User: An aspartate flanked by a lysine and a histidine marks a site on the dimeric dUTPase of Clostridium. What does a minibinder need there?

Target: MNLQYLFKLQKDLNEKVYVSRNLDESILNSKNFLALLVELGKLANETKSFEYWSDAKPSTKGVLLDSYVDCFHLILTLGLDKLYTNISPKLKPNDYNISEQFLNLYVDINDLMVTSSKDHYITLFEDFLSLGLRLGFSLNEIENSYIIKNTSNNKKIK

Starting binder: GLSPDEFYRQSAEAVREAIRIIRRERGKSLLARRAVDRLERFLDRVPDNLAEEGSQEVAADFLLAAAQSGTEAARERLRRALAEILRQ

Structure prediction before any mutation:
């Protein structure tokens, strides 16, 4: 996974959106956090990981990956907001189940929002990638799906 | 006697040993497990973390982990080693 390339793609897309909509990027950070909290909840809902009262099955891999990428562009955006782009996330085995991983991500997002630090950002990034692997995605699948979606979104902006 | 890098390395090793002991113990809550994992990641990033704003709040999270995890002996070992790291 080429993180510098992905950060560049997201930066270019964000700048096009800021210009095309005449937005002041300095006031968008809180909206980016709220959007990520919402998108993470949508992803959790697609996994059915917390629905002990239901026989519902997780959504298909394609639906899960599309929702995961919606979260991923916001995670990249949060790094760009704070200039936390020179990072080397490390993935390690863990014994968390899927619902526990979602809870950890919500705490990670809150930690970053309340106390901005590179340590908190790297932790969020690592835990998000670990969730992706747990959901059955490879790093290549995540990267390719992101690039395709970013390219499509870029073409939609004048 | 020790260089700053040697001091950090020795202190981090003591904390990692306490972590290994705590992880072998049963019955940990999600919060305790998370706190131990966060402490290990903090140690892996010691040079970067010590330069960063908010390091005191991260250290407070690690002290909470110590209070909630393991035997009293392991908790005390963890507290002492962490206090040494944070004095930098």
């Amino acid at each position: 996974m080429n993180l510098q390339y992905l950060f560049k793609l997201q930066k270019d897309l964000n700048e096009k959106v800021y210009v095309s909509r005449n937005l002041d990027e300095s006031i968008l950070n809180s909206k980016n956090f709220l959007a990520l909290l919402v998108e993470l909840g949508k992803l959790a809902n697609e996994t059915k990981s917390f629905e002990y009262w239901s026989d519902a099955k997780p959504s298909t891999k394609g639906v899960l990956l599309d929702s995961y990428v919606d979260c991923f562009h916001l995670i990249l955006t949060l790094g760009l907001d704070k200039l936390y782009t020179n990072i080397s996330p490390k993935l390690k085995p863990n014994d968390y189940n899927i619902s526990e991983q979602f809870l950890n991500l919500y705490v990670d997002i809150n930690d970053l929002m309340v106390t901005s630090s590179k340590d908190h950002y790297i932790t969020l990034f690592e835990d998000f990638l670990s969730l992706g692997l747990r959901l059955g995605f490879s790093l290549n699948e995540i990267e390719n799906s992101y690039i395709i979606k970013n390219t499509s979104n870029n073409k939609k902006i004048k | 006697g020790l260089s700053p890098d040697e001091f950090y390395r020795q202190s981090a090793e003591a904390v990692r040993e306490a972590i290994r002991i705590i992880r072998r113990e049963r019955g940990k809550s999600l919060l305790a497990r998370r706190a131990v994992d966060r402490l290990e990641r903090f140690l892996d990033r010691v040079p970067d973390n010590l330069a960063e704003e908010g390091s005191q709040e991260v250290a407070a999270d690690f002290l909470l982990a110590a209070a909630q995890s393991g035997t009293e002996a392991a908790r005390e070992r963890l507290r002492r080693a962490l206090a040494e790291i944070l004095r930098q």

Expert: The binder's second helix runs from target Tyr96 to that aspartate, Asp119. Residues numbered 90 and above are the target's here, and lower numbers are the binder's. All structures and outcomes are computed predictions, not laboratory measurements.

User: Binder Arg34 touches target Tyr96, Asn104 and Val107 and forms salt bridges with Asp108 and Asp111. Is the R34F variant expected to bind less well than the start?

Expert: No, it is expected to bind far better. Phe34 lies against Tyr96, Leu103 and Asn104, a patch that seems to suit an aromatic ring, while binder Arg38 leaves Asp119 for Asn104 and Val107. This candidate becomes the baseline.

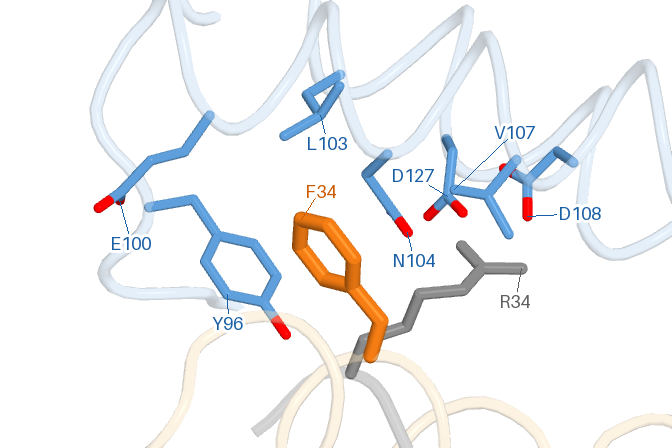
R34F near target Tyr96, Leu103 and Asn104, with the old side chain gray, the new one orange and target residues blue. The close-ups each come from a single predicted structure, whose polar contacts are dashed; a bond that most other predictions lack is treated as absent in the text.

User: Binder Asn49 has no consistent partner in that baseline. Suppose someone swaps in N49R. Is that an upgrade?

Expert: Yes, a predicted upgrade, and it carries forward. Arg49 only grazes target Lys118 and Asp119, so the contacts leave the gain unexplained.

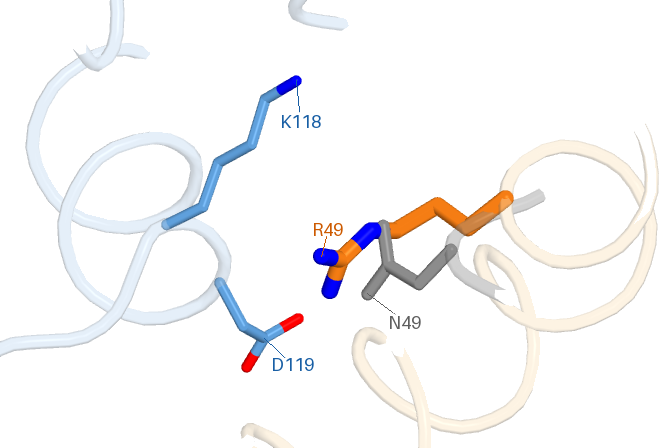
N49R beside target Lys118 and Asp119.

User: Binder Arg45 engages target Asp119, Ile122, Thr123 and Glu126, while Arg49 skims the surface. What is the expected affinity change for R45M+R49Y?

Expert: A large decrease is expected, with no reliable placement of the binder. Losing Arg45's salt bridges and hydrogen bonds may matter, but neither replacement is isolated. The baseline stands.

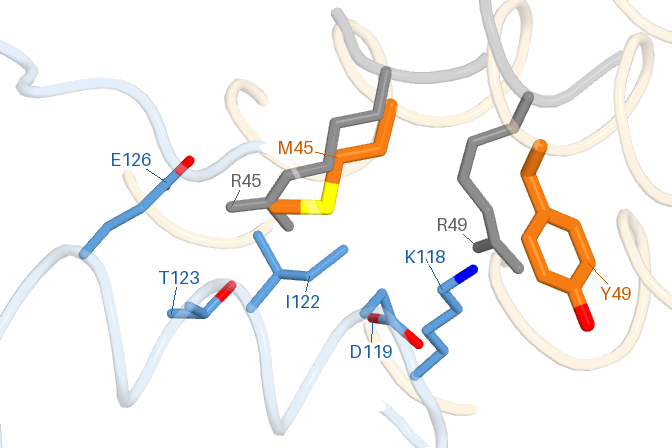
R45M+R49Y near target Asp119, Ile122 and Glu126.

User: Binder Phe34 rests on target Tyr96, Leu103, Asn104 and Val107. Does F34M impair binding?

Expert: Yes, predicted binding is impaired, so Phe34 stays. Methionine keeps the other contacts but misses Leu103, perhaps because a flexible chain covers the patch less fully than a ring.

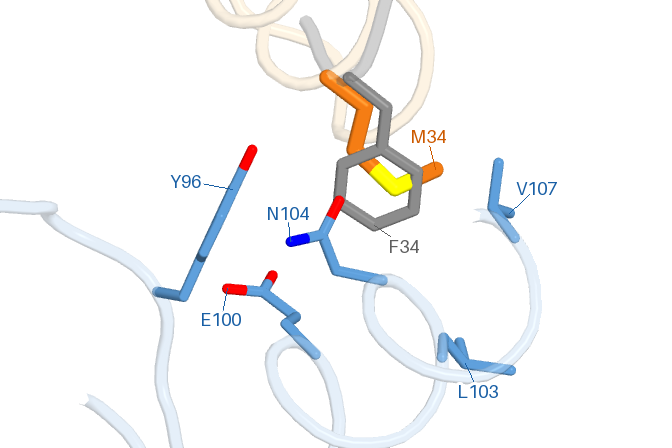
F34M facing target Tyr96, Leu103 and Val107.

User: Binder Phe42 leans on target Asp119, and Phe62, on the third helix, has no regular partner. Any binding penalty from F42S+F62E?

Expert: None; the prediction is a large bonus, and both join the baseline. Ser42 hydrogen-bonds to Asp119, Glu62 touches it despite their like charges, and binder Ala65 settles against target His120. A hydroxyl plausibly suits the carboxylate better than a greasy ring, though the credit cannot be assigned to either replacement.

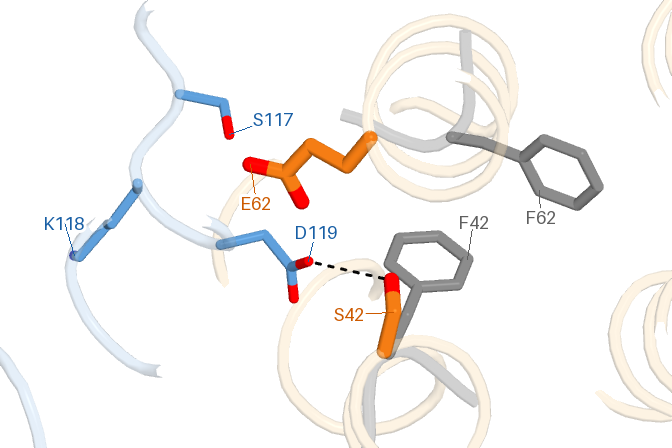
F42S+F62E around target Ser117, Lys118 and Asp119.

User: Binder Arg38 contacts target Asn104, Val107, Asp108 and Asp111, while Gln68 reaches Asp111, Val114, Thr115 and His120. What happens with R38H+Q68N?

Expert: Modelled binding deteriorates, and neither is kept. His38 hydrogen-bonds to Asn104 and Asp108 but lacks arginine's salt bridges, and Asn68 holds only Thr115. Shorter reach may be the cost.

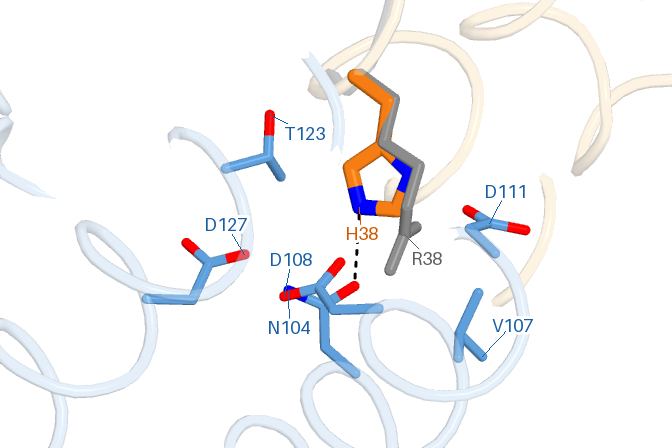
R38H near target Asn104, Asp108 and Asp111.

User: Binder Arg49 now touches target Lys118, and Glu62 touches Asp119, both like-charge pairings. Is the R49Y+E62L variant predicted to bind less well than the baseline?

Expert: Yes, predicted binding is much weaker, so the baseline holds. Tyr49 hydrogen-bonds to Asp119 and meets Ile122, and Leu62 rests on Asp119. Those contacts hardly explain the drop, though binder Ala65 parting from His120 and Arg33 from Asp95 may contribute.

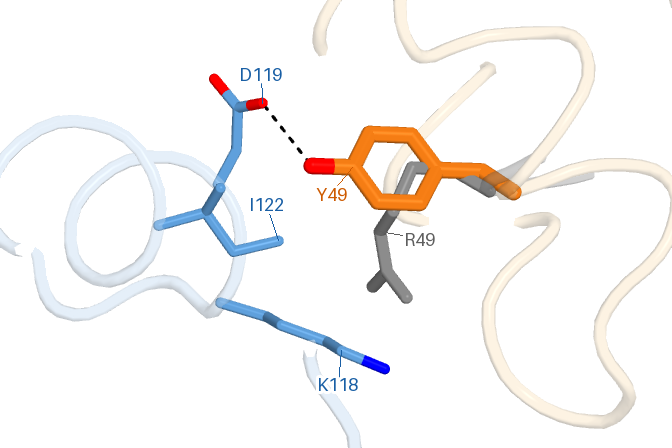
R49Y beside target Lys118, Asp119 and Ile122.

User: Binder Phe34 covers target Tyr96, Leu103 and Asn104, and Asp44 pairs with Lys92. Would swapping in F34D+D44P be an upgrade?

Expert: No, a severe predicted downgrade, without a trustworthy bound arrangement. Aspartate may be unwelcome on the partly nonpolar patch, and proline may disrupt the helix. Both are left behind.

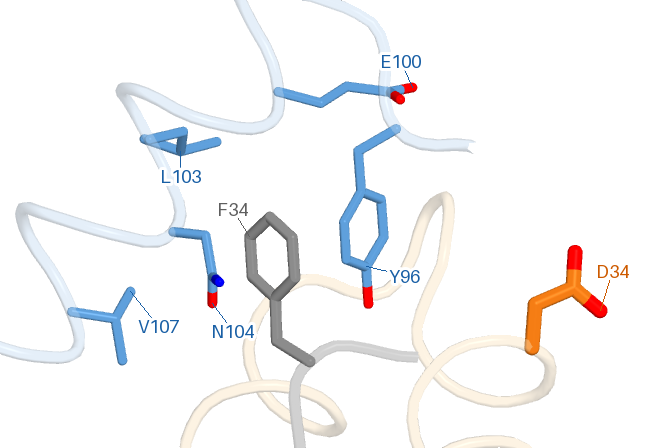
F34D near target Tyr96 and Leu103, with the variant laid onto the baseline's pose.

User: With binder Phe34 still on that patch, what is the expected affinity change for the reversal, F34R?

Expert: A decrease is expected, and Phe34 remains. Arg34 touches only target Val107, and binder Arg38 lets go of Asn104 and Val107. The ring may therefore also help position its neighbor.

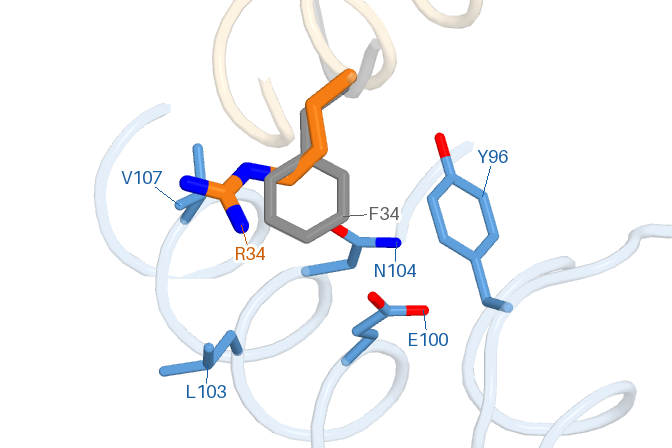
F34R among target Tyr96, Asn104 and Val107.

User: Binder Ala65 nestles against target His120 with a backbone hydrogen bond, and loop residue Ser69 brushes Val107 and Asp111. Does A65M+S69Y impair binding?

Expert: Yes, computed binding suffers greatly, so the baseline is unchanged. Met65 touches His120 without that bond, and Tyr69 hydrogen-bonds to Asp111. Added bulk at either position may shift the binder.

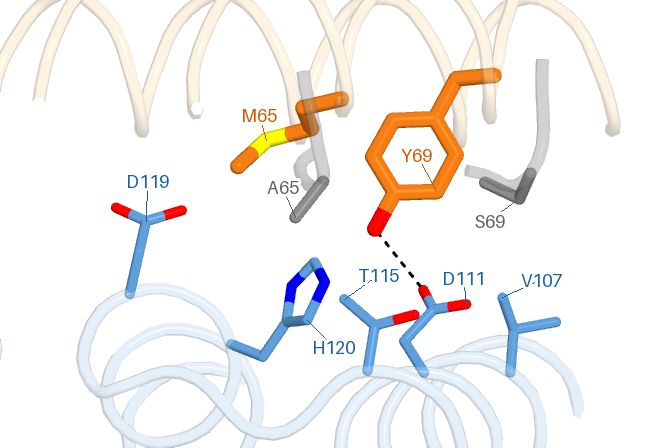
A65M+S69Y by target Asp111 and His120.

User: Back at binder Phe34, against target Tyr96, Leu103 and Asn104, is there any penalty from F34Y?

Expert: Yes, a predicted penalty, so phenylalanine is retained. Tyrosine preserves those contacts and adds a hydrogen bond to Glu100's backbone. The contacts do not account for the loss; possibly stripping water from the hydroxyl costs more than the bond repays.

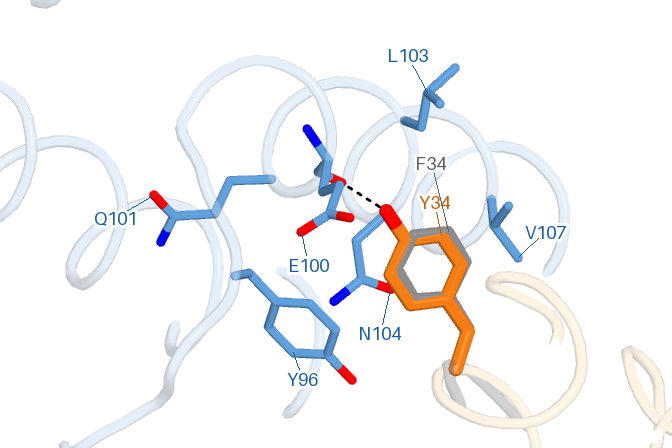
F34Y near target Tyr96, Glu100 and Asn104.

User: Binder Ala66, on the third helix, lightly touches target Asp119 and His120. What happens when the binder carries A66L?

Expert: Binding is predicted to deteriorate, and Ala66 stays. Leucine presses on both residues, and polar contacts form nearby, but binder Ala65 loses its packing with His120, as does Gln68 with Val114. The larger side chain may wedge its neighbors away.

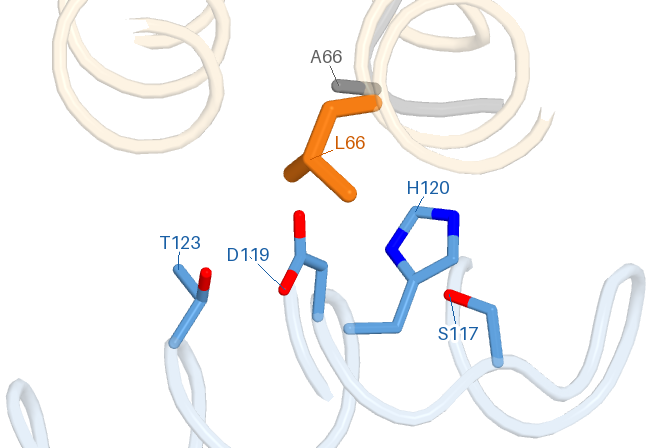
A66L next to target Asp119 and His120.

User: Binder Arg45 spans target Asp119, Ile122, Thr123 and Glu126, and Ala65 meets His120. Is the R45N+A65T variant expected to bind less well than the baseline?

Expert: Yes, it is expected to bind far more weakly, and the candidate is dropped. Thr65 keeps alanine's contacts, but Asn45 scarcely reaches Asp119, and binder Ser42 loses its bond there. That suggests the lost arginine network matters, without clearing Thr65.

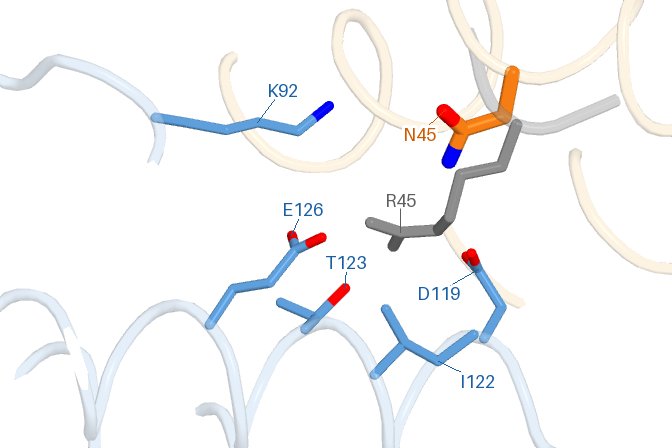
R45N near target Asp119, Thr123 and Glu126.

User: Binder Phe34 sits on the target's Tyr96 patch, and Glu62 adjoins Asp119. Suppose someone swaps in F34L+E62Q. Is that an upgrade?

Expert: No, a modelled downgrade, so neither carries forward. Gln62 touches Asp119 without the like charge, while Leu34 keeps Tyr96 and Asn104 but misses Leu103. This echoes methionine, although either replacement could be responsible.

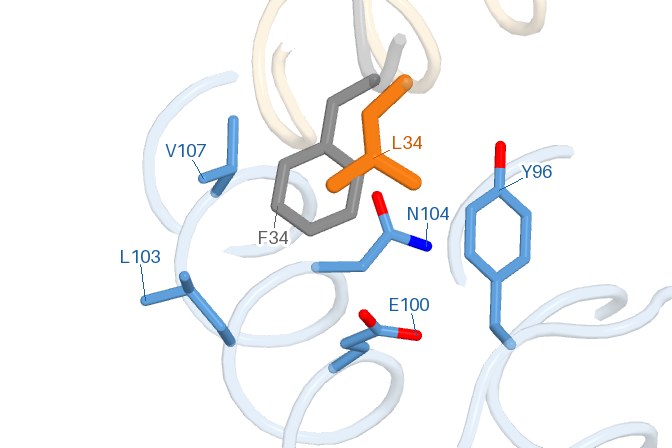
F34L facing target Tyr96, Leu103 and Asn104.

User: Given binder Ala66's faint contact with target Asp119 and His120, what affinity change is expected for A66T?

Expert: A decrease is expected, leaving the baseline in place. Thr66 hydrogen-bonds to both, but binder Ala65 loses its backbone bond and packing with His120, apparently a poor trade.

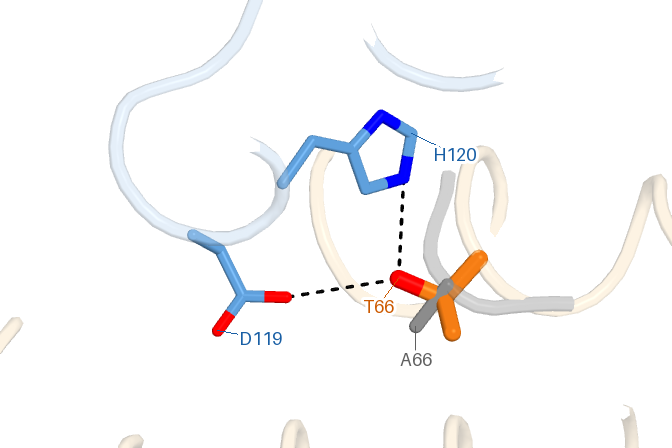
A66T alongside target Asp119 and His120.

User: Binder Glu52 forms a salt bridge with target Lys118, and Ala66 skirts Asp119 and His120. Does E52D+A66H impair binding?

Expert: Yes, predicted binding is badly impaired, and both are discarded. Asp52 makes no lasting contact, while His66 lies against His120 and Ala65 loses its packing there. Lost reach and crowding may each contribute.

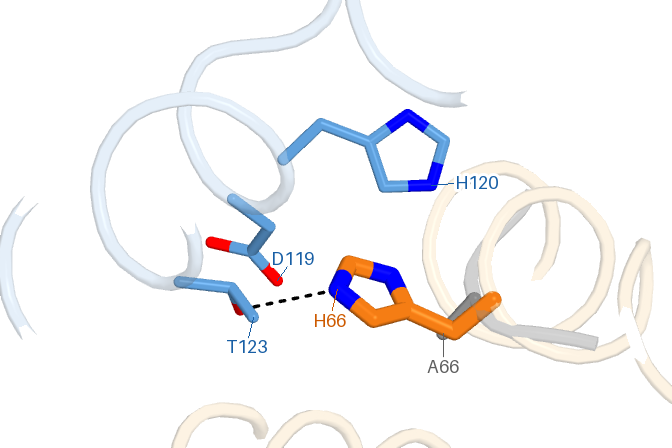
A66H near target Asp119, His120 and Thr123.

User: Which candidate ranks best overall?

Expert: The one carrying R34F+F42S+N49R+F62E, which has a confidently modelled interface and is predicted to bind far better than the start.

Its sequence: GLSPDEFYRQSAEAVREAIRIIRRERGKSLLARFAVDRLERSLDRVPDRLAEEGSQEVAADELLAAAQSGTEAARERLRRALAEILRQ

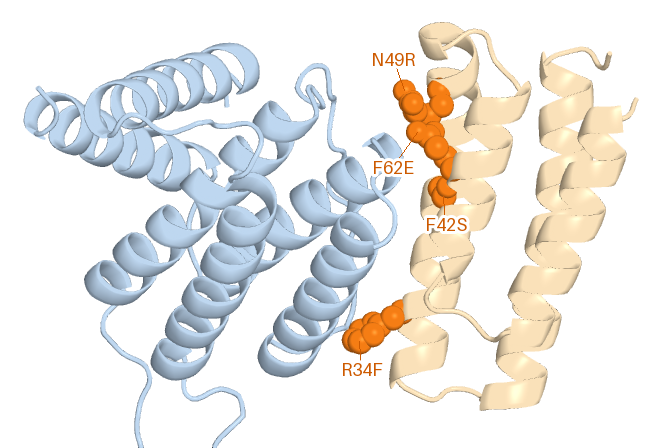
The whole final complex, with the target pale blue, the binder pale orange and side chains that differ from the start as orange spheres.

User: What does this target want from a binder?

Expert: On the binder's second helix, the predictions favor Phe34 against target Tyr96, Leu103 and Asn104, ahead of methionine, tyrosine or arginine. They also favor long, positive side chains facing the target's acids: Arg38 reaches Asp108 and Asp111, and Arg45 reaches Asp119 and Glu126, though both are replaced only alongside other changes. Arg49 helps for unclear reasons, and polar Ser42 and Glu62 are favored as a pair around Asp119.

On the third helix, the predictions favor small residues near target His120, most clearly Ala66 and probably Ala65. They discourage adding bulk there and, less certainly, shortening the binder's salt-bridging side chains at 38, 45 and 52. An extra hydrogen bond or a removed like-charge pairing is not enough to expect tighter binding.